Q: How does an antibody grip a site that combines an exposed strand edge, which needs backbone hydrogen bonds, with hydrophobic patches and charged side chains? The target is YunG, an uncharacterized Bacillus subtilis protein.

Target sequence: MEHVKYILKQSWSRHSSSKWTEECPSCGQCGVTALVIQDHFGGTIFKTRVDESWHFYNSINGVVYDFTSEQFQAPIEYQHIPSSREEAFLDTNEEQYQHLREAFSRHMNSISEET

Starting Fv: VH: EVQLVESGGGLVQPGRSLRLSCTASGFTLGDYSMSWVRQAPGKGLEWVAEIGAKFDGGHTEYAESVKGRFTISRDDSKSIVYLQMNSLRTEDTALYYCTRAELVTISDNSTTETDPEVWGKGTTVTVSS VL: DIQMTQSPSSVSASVGDRVTITCRASQSVFFLLNWYQQKPGKAPKLLIYAADYLASGVPSRFSGSGSGTDFTLTISSLQPEDFASYFCQQEFGDPNTFGGGTKVEME

Predicted starting complex, target first:
Amino acid sequence: MEHVKYILKQSWSRHSSSKWTEECPSCGQCGVTALVIQDHFGGTIFKTRVDESWHFYNSINGVVYDFTSEQFQAPIEYQHIPSSREEAFLDTNEEQYQHLREAFSRHMNSISEET
Amino acid sequence: EVQLVESGGGLVQPGRSLRLSCTASGFTLGDYSMSWVRQAPGKGLEWVAEIGAKFDGGHTEYAESVKGRFTISRDDSKSIVYLQMNSLRTEDTALYYCTRAELVTISDNSTTETDPEVWGKGTTVTVSS
Amino acid sequence: DIQMTQSPSSVSASVGDRVTITCRASQSVFFLLNWYQQKPGKAPKLLIYAADYLASGVPSRFSGSGSGTDFTLTISSLQPEDFASYFCQQEFGDPNTFGGGTKVEME
Repeated sequence: MEHVKYILKQSWSRHSSSKWTEECPSCGQCGVTALVIQDHFGGTIFKTRVDESWHFYNSINGVVYDFTSEQFQAPIEYQHIPSSREEAFLDTNEEQYQHLREAFSRHMNSISEET
Repeated sequence: EVQLVESGGGLVQPGRSLRLSCTASGFTLGDYSMSWVRQAPGKGLEWVAEIGAKFDGGHTEYAESVKGRFTISRDDSKSIVYLQMNSLRTEDTALYYCTRAELVTISDNSTTETDPEVWGKGTTVTVSS
Repeated sequence: DIQMTQSPSSVSASVGDRVTITCRASQSVFFLLNWYQQKPGKAPKLLIYAADYLASGVPSRFSGSGSGTDFTLTISSLQPEDFASYFCQQEFGDPNTFGGGTKVEME
């Protein structure tokens, strides 16, 4: 988990979410991150209500992971409401998704092997 | 109380079929991913098949050693998971466990305690002439 | 298939000993690695999930570490009830696969 969080932090940018900052790299990234994590690890996408917005995260092999939880200053309530790629994609766009997918894949490959 | 009880094991000849049942109680079966895991006598564990939760579309996955011969299915209204085993071979001889996957939430700030993984006691399948 | 190699295959130890068991994957499984305990005649019990998270109700003397291909289960001070077999399992690749097991037995 820590390794994937590190790769995500290296991969997030203003090109994967307009809310990205150096102080909050995960800000605005939950939908796009859920899609990219599902691409690499499979599983399902969950959602929960945070204020007036949906927050997206992943379930992998029955274990639920929120890789973008650092954007929140306090613990949130996880309702584990089933979601989909279609719903998570409404939170992003094709350009942002492709950018994060490519950046994540590149960093994953360079770490898992020498080249 | 959460329980899984396997049944349907026995002695069968190679090439025959057998259907295992896993009866679940104390939880709503459709909400969980369920698996079959086997252990040959004196050997380690081998994952056999998995069926996803109902909200997940009930995706099935199989070990290569059983693909095309075994079928996992579920009847959520009866709280039963099945393993249909066709074209049985002697190397299928094992104790077969039914399992319910753990549901745990992991975030940067904490883990949230959730439903633990559950195993049945197993049912024995012996494939012999 | 991703092969999981455990070592040692067995270890003789006494109550109070520190026991270390290793598991190596044939390719990266990242953090998707579980540890199980199995006593004779019993179903396996999940000890560790996601490489280093302790399952509910498991004593704190058990710990997991590692990522990628190399993983370790540690029992910091062996107790009488810890004499058992231990298995790693990867959940990254299809199919999920287990290590061959490590038997921890009394001296």

A: In the starting model, CDR-H3 runs along that edge, with VH Val104 and Ile106 bonding to the backbone of target Gly62, Val64 and Asp66. VL covers a patch around target Phe41. Every binding verdict here comes from a predicted interface score, and the structures too are computed, not measured. Numbering is sequential along each chain, and residues without a VH or VL label are the target's.

Q: The first design combines VH G52K and S107T. The glycine has no steady contact, and the serine grazes Asp66, Ser69 and Tyr78. What happens?

A: It is superior by the score and becomes the reference, on which further substitutions are made. The lysine only brushes Asn61, and the threonine Ile76, Glu77 and Tyr78. VH Phe55 and Asp56 gain contacts with Thr44 while CDR-H3 loses some hydrogen bonds, so the cause is unclear.

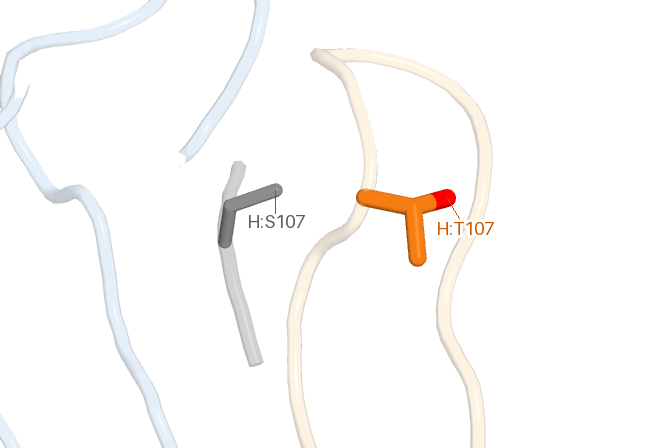
VH S107T, old side chain gray and new orange, with no target residue near enough to appear in blue. Dashes in these pictures mark polar contacts in a single prediction; a bond that most other predictions lack is treated as absent in the text.

Q: What about VH Y32F, F55Y and D108V? VH Tyr32 has no steady partner, VH Phe55 rests on Thr44 and Phe46, and VH Asp108 skims Ile76 and Tyr78.

A: The score is about level, so the reference stays. The new tyrosine adds Pro82, and the valine lies against Lys5, Phe67 and Glu70. Losses elsewhere, including VH Thr105 packing against His80, may offset these gains.

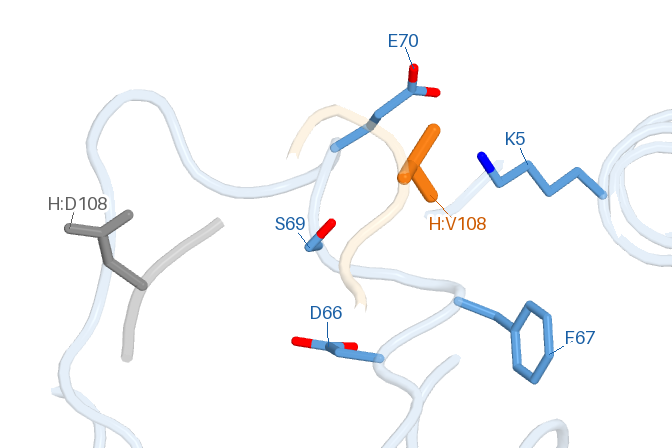
VH D108V with target Lys5, Asp66, Phe67, Ser69 and Glu70.

Q: And VH L103F with VL L32F? These leucines touch Gly62 and Ile60, respectively.

A: This design is comparable to the reference, and neither substitution is kept. VH Phe103 adds Val64 and VL Phe32 adds Phe41, but the extra contact brings no net benefit.

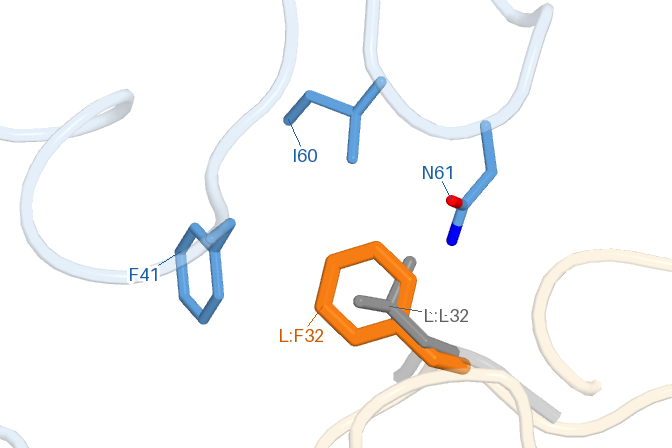
VL L32F beside target Phe41, Ile60 and Asn61.

Q: Suppose VH F55Y, E102P and L103F come together. The phenylalanine sits on Thr44 and Phe46, the glutamate grazes Asn61 through Val63, and the leucine meets Gly62.

A: By the score this is superior, and all three enter the reference. VH Tyr55 reaches Pro82, while VH Phe103 covers Phe46, Val64 and His80, so both rings meet Phe46. VH Ile106 regains its backbone bond to Asp66. The proline hardly contacts Gly62, but may restrict the loop to a useful shape. No single substitution can take the credit.

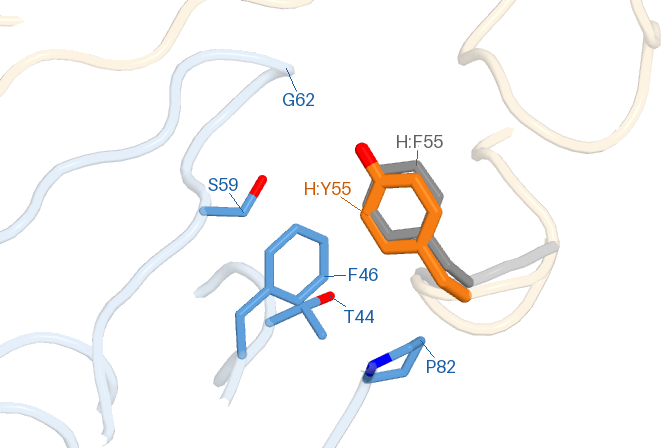
VH F55Y among target Thr44, Phe46, Ser59, Gly62 and Pro82.

Q: What does VL L32F do alone, replacing the leucine against Ile60?

A: It makes little difference, and the leucine stays. The ring again adds Phe41, but neighboring VL Phe31 loses that contact, suggesting that one ring merely takes over from another.

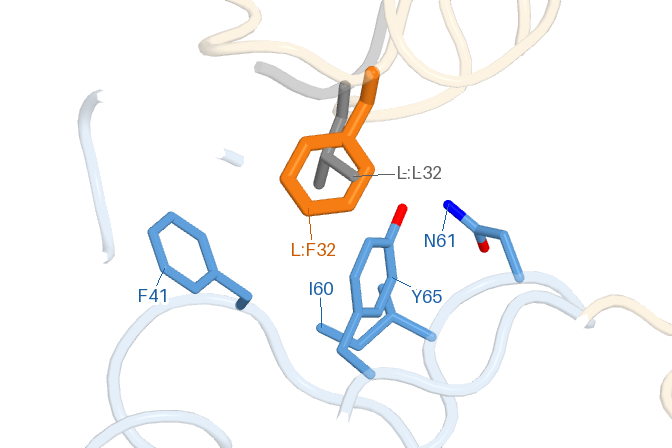
VL L32F with target Phe41, Ile60, Asn61 and Tyr65.

Q: VH Thr114, in CDR-H3, has no steady target contact. How does T114E fare?

A: It roughly ties with the reference and is not carried forward. The glutamate hydrogen-bonds to His80, which may only repay the cost of taking water away from a carboxylate.

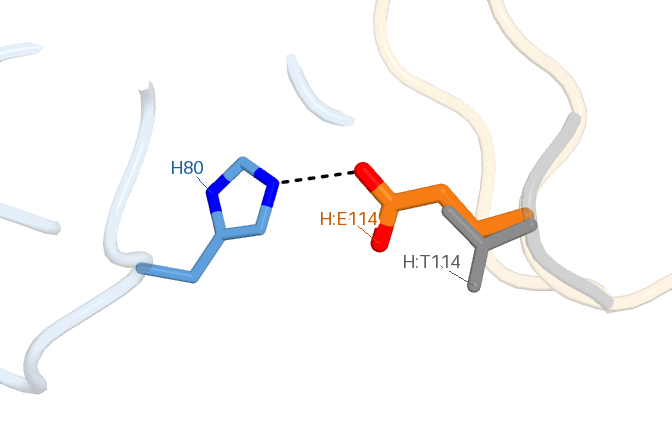
VH T114E next to target His80.

Q: What about VH Y55F with F103L? The tyrosine touches Thr44, Phe46 and Pro82, and the phenylalanine Phe46, Val64 and His80.

A: The result is inferior by the score, so the reference holds. VH Phe55 keeps only Phe46, and VH Leu103 just brushes Gly62. Since VH Pro102 remains, the Tyr55 and Phe103 pair in VH appears to contribute in its own right, probably by covering the Phe46 patch, though their shares are unresolved.

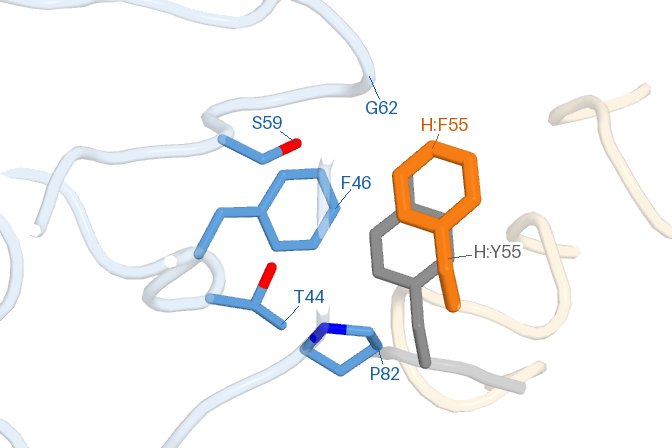
VH Y55F with target Thr44, Phe46, Ser59, Gly62 and Pro82.

Q: VH Ser33, in CDR-H1, has no steady target contact. What comes of S33F?

A: This design is far superior by the score and becomes the reference. The ring lies against Asn61 and Gly62. Glycine leaves its backbone exposed, so a flat ring plausibly covers a surface that serine cannot reach. The gain belongs to this substitution alone, and comes despite VH Val104 losing its backbone bond to Gly62.

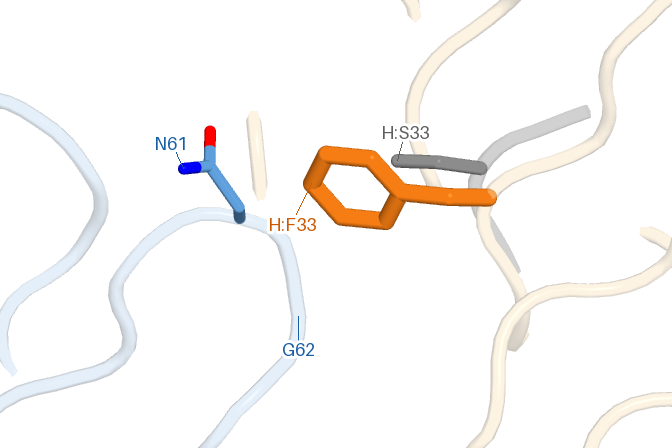
VH S33F beside target Asn61 and Gly62.

Q: And VH P102Y, where the proline only skims Gly62?

A: The score rates it inferior, and proline is retained. The tyrosine gains Val63, but VH Phe33 loses Gly62, VH Tyr55 loses Pro82, and VH Asp108 loses its salt bridge to Lys5. Added bulk or a freer backbone may shift the surrounding loops.

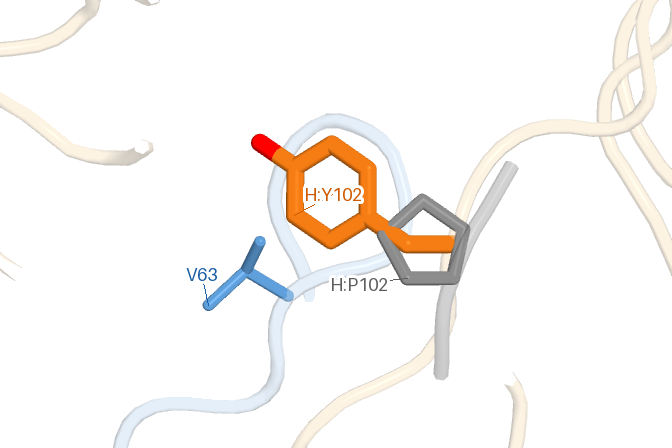
VH P102Y next to target Val63.

Q: VL Leu32 now touches both Phe41 and Ile60. How does L32F do in this setting?

A: The score is essentially unchanged, as is the reference. The ring meets the same partners, while VL Phe31 loses Met1 and VL Phe92 loses Phe41. Leucine seems to be large enough here.

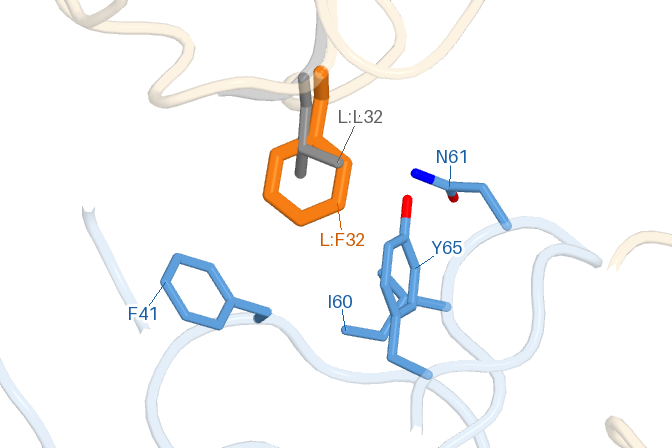
VL L32F among target Phe41, Ile60, Asn61 and Tyr65.

Q: Consider VH T105V with D108V. The threonine touches Val64 and hydrogen-bonds to His80. The aspartate pairs with Lys5 and bonds to Ser69 and the backbone of Glu70, though it sits near that residue's like charge.

A: The pair is inferior by the score and is dropped. VH Val105 touches Val64 and Tyr78 but has no hydroxyl for His80. VH Val108 makes backbone bonds and meets Phe67 and Glu70, but cannot form the salt bridge. Losing these polar contacts probably hurts, although neither substitution is isolated. VH D108V also appears in the earlier level design, where the aspartate it replaces is scarcely engaged.

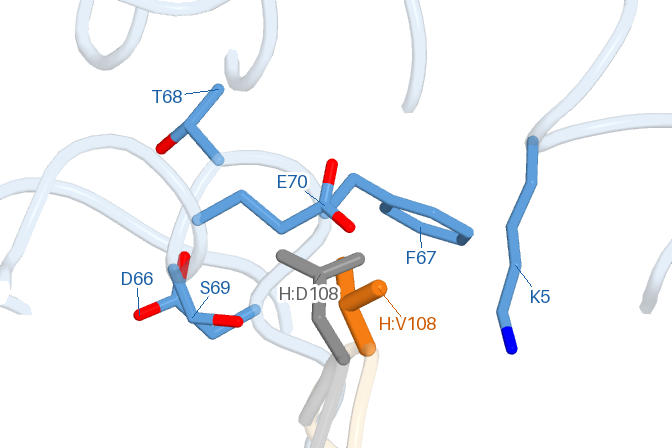
VH D108V with target Lys5 and Asp66 through Glu70.

Q: What about VH D108F with VL F31L and Y53V? The aspartate engages Lys5, Ser69 and Glu70; VL Phe31 touches Met1, Val4, Phe41 and Tyr65; and VL Tyr53 touches Met1.

A: It is slightly inferior by the score, leaving the reference in place. VH Phe108 spreads over Lys5, Lys9, Phe67 and Glu70, VL Leu31 loses Tyr65, and VL Val53 keeps Met1. The new packing may partly compensate for the missing salt bridge and aromatic contact.

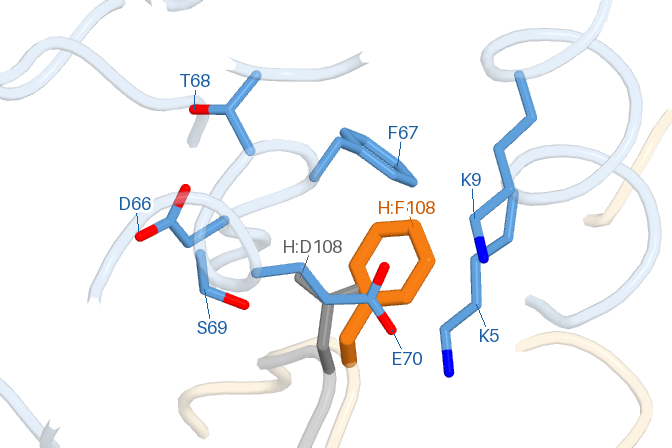
VH D108F with target Lys5, Lys9 and Asp66 through Glu70.

Q: And VH Y55V and P102E with VL L32N? The tyrosine covers Thr44, Phe46 and Pro82, the proline grazes Gly62, and the leucine meets Phe41 and Ile60.

A: By the score this is far inferior, and nothing is kept. The valine loses Thr44, the glutamate only brushes Gly62 and Val63, and the asparagine scarcely reaches Ile60, Asn61 and Tyr65. VH Thr105 also lets go of His80. A lost ring, a looser loop and a polar group at a hydrophobic patch could each contribute.

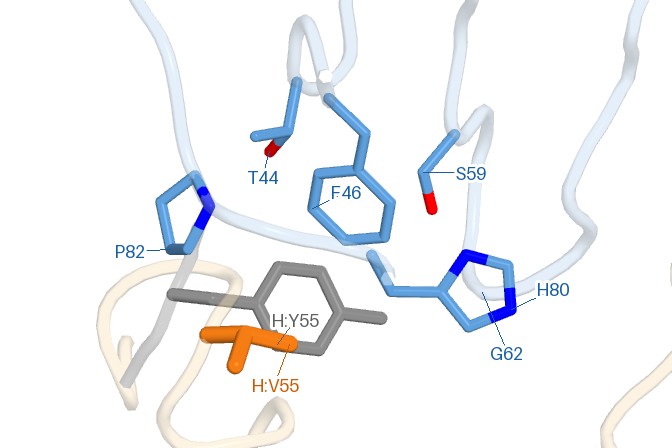
VH Y55V with target residues including Thr44, Phe46, His80 and Pro82.

Q: VL Phe30 rests against Phe41 and Met108. What does F30V do?

A: It scores about the same, so the reference stands. Valine keeps both partners, suggesting that a smaller hydrophobic side chain suffices, although VL Ser67 loses its hydrogen bond to His3.

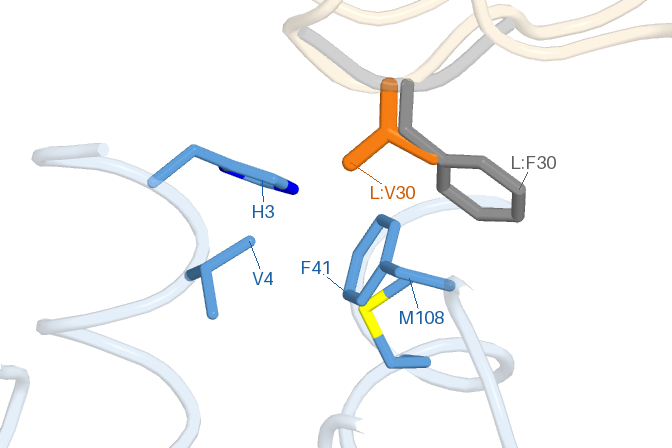
VL F30V beside target His3, Val4, Phe41 and Met108.

Q: Which design is best overall?

A: The one carrying VH S33F, G52K, F55Y, E102P, L103F and S107T, with VL unchanged. It is far superior to the start by the score, and its interface is predicted with confidence.

Its sequence: VH: EVQLVESGGGLVQPGRSLRLSCTASGFTLGDYFMSWVRQAPGKGLEWVAEIKAKYDGGHTEYAESVKGRFTISRDDSKSIVYLQMNSLRTEDTALYYCTRAPFVTITDNSTTETDPEVWGKGTTVTVSS VL: DIQMTQSPSSVSASVGDRVTITCRASQSVFFLLNWYQQKPGKAPKLLIYAADYLASGVPSRFSGSGSGTDFTLTISSLQPEDFASYFCQQEFGDPNTFGGGTKVEME

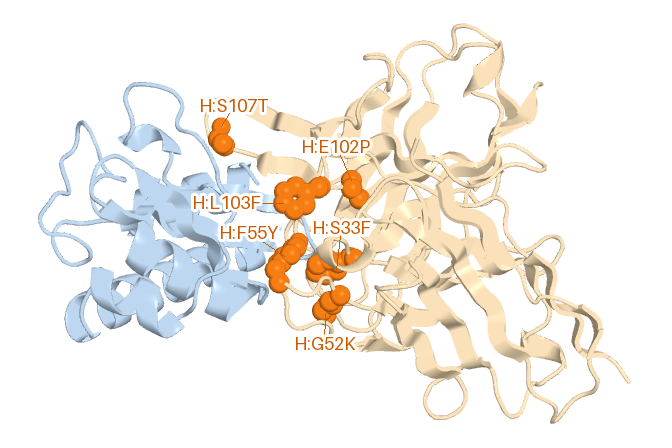
The whole final complex, target pale blue and binder pale orange, with side chains that differ from the start as orange spheres.

Q: So what does this target want from a binder?

A: The predictions favor a CDR-H3 that pairs its backbone with Val64 and Asp66 through VH Val104 and Ile106, flanked by aromatic rings. The clearest case is VH Phe33 over Asn61 and Gly62. VH Tyr55 and Phe103 around Phe46 are supported as a pair, and proline is preferred to tyrosine at VH 102. With less certainty, the predictions favor polar partners: VH Thr105 for His80, and VH Asp108 for Lys5 and Ser69.

Around Phe41, they favor hydrophobic side chains at VL 30, 31, 32 and 92, with no advantage for a ring at VL 30 or 32. They argue against combinations that trim the rings around Phe46, strip the polar contacts from CDR-H3, or put a polar residue at VL 32.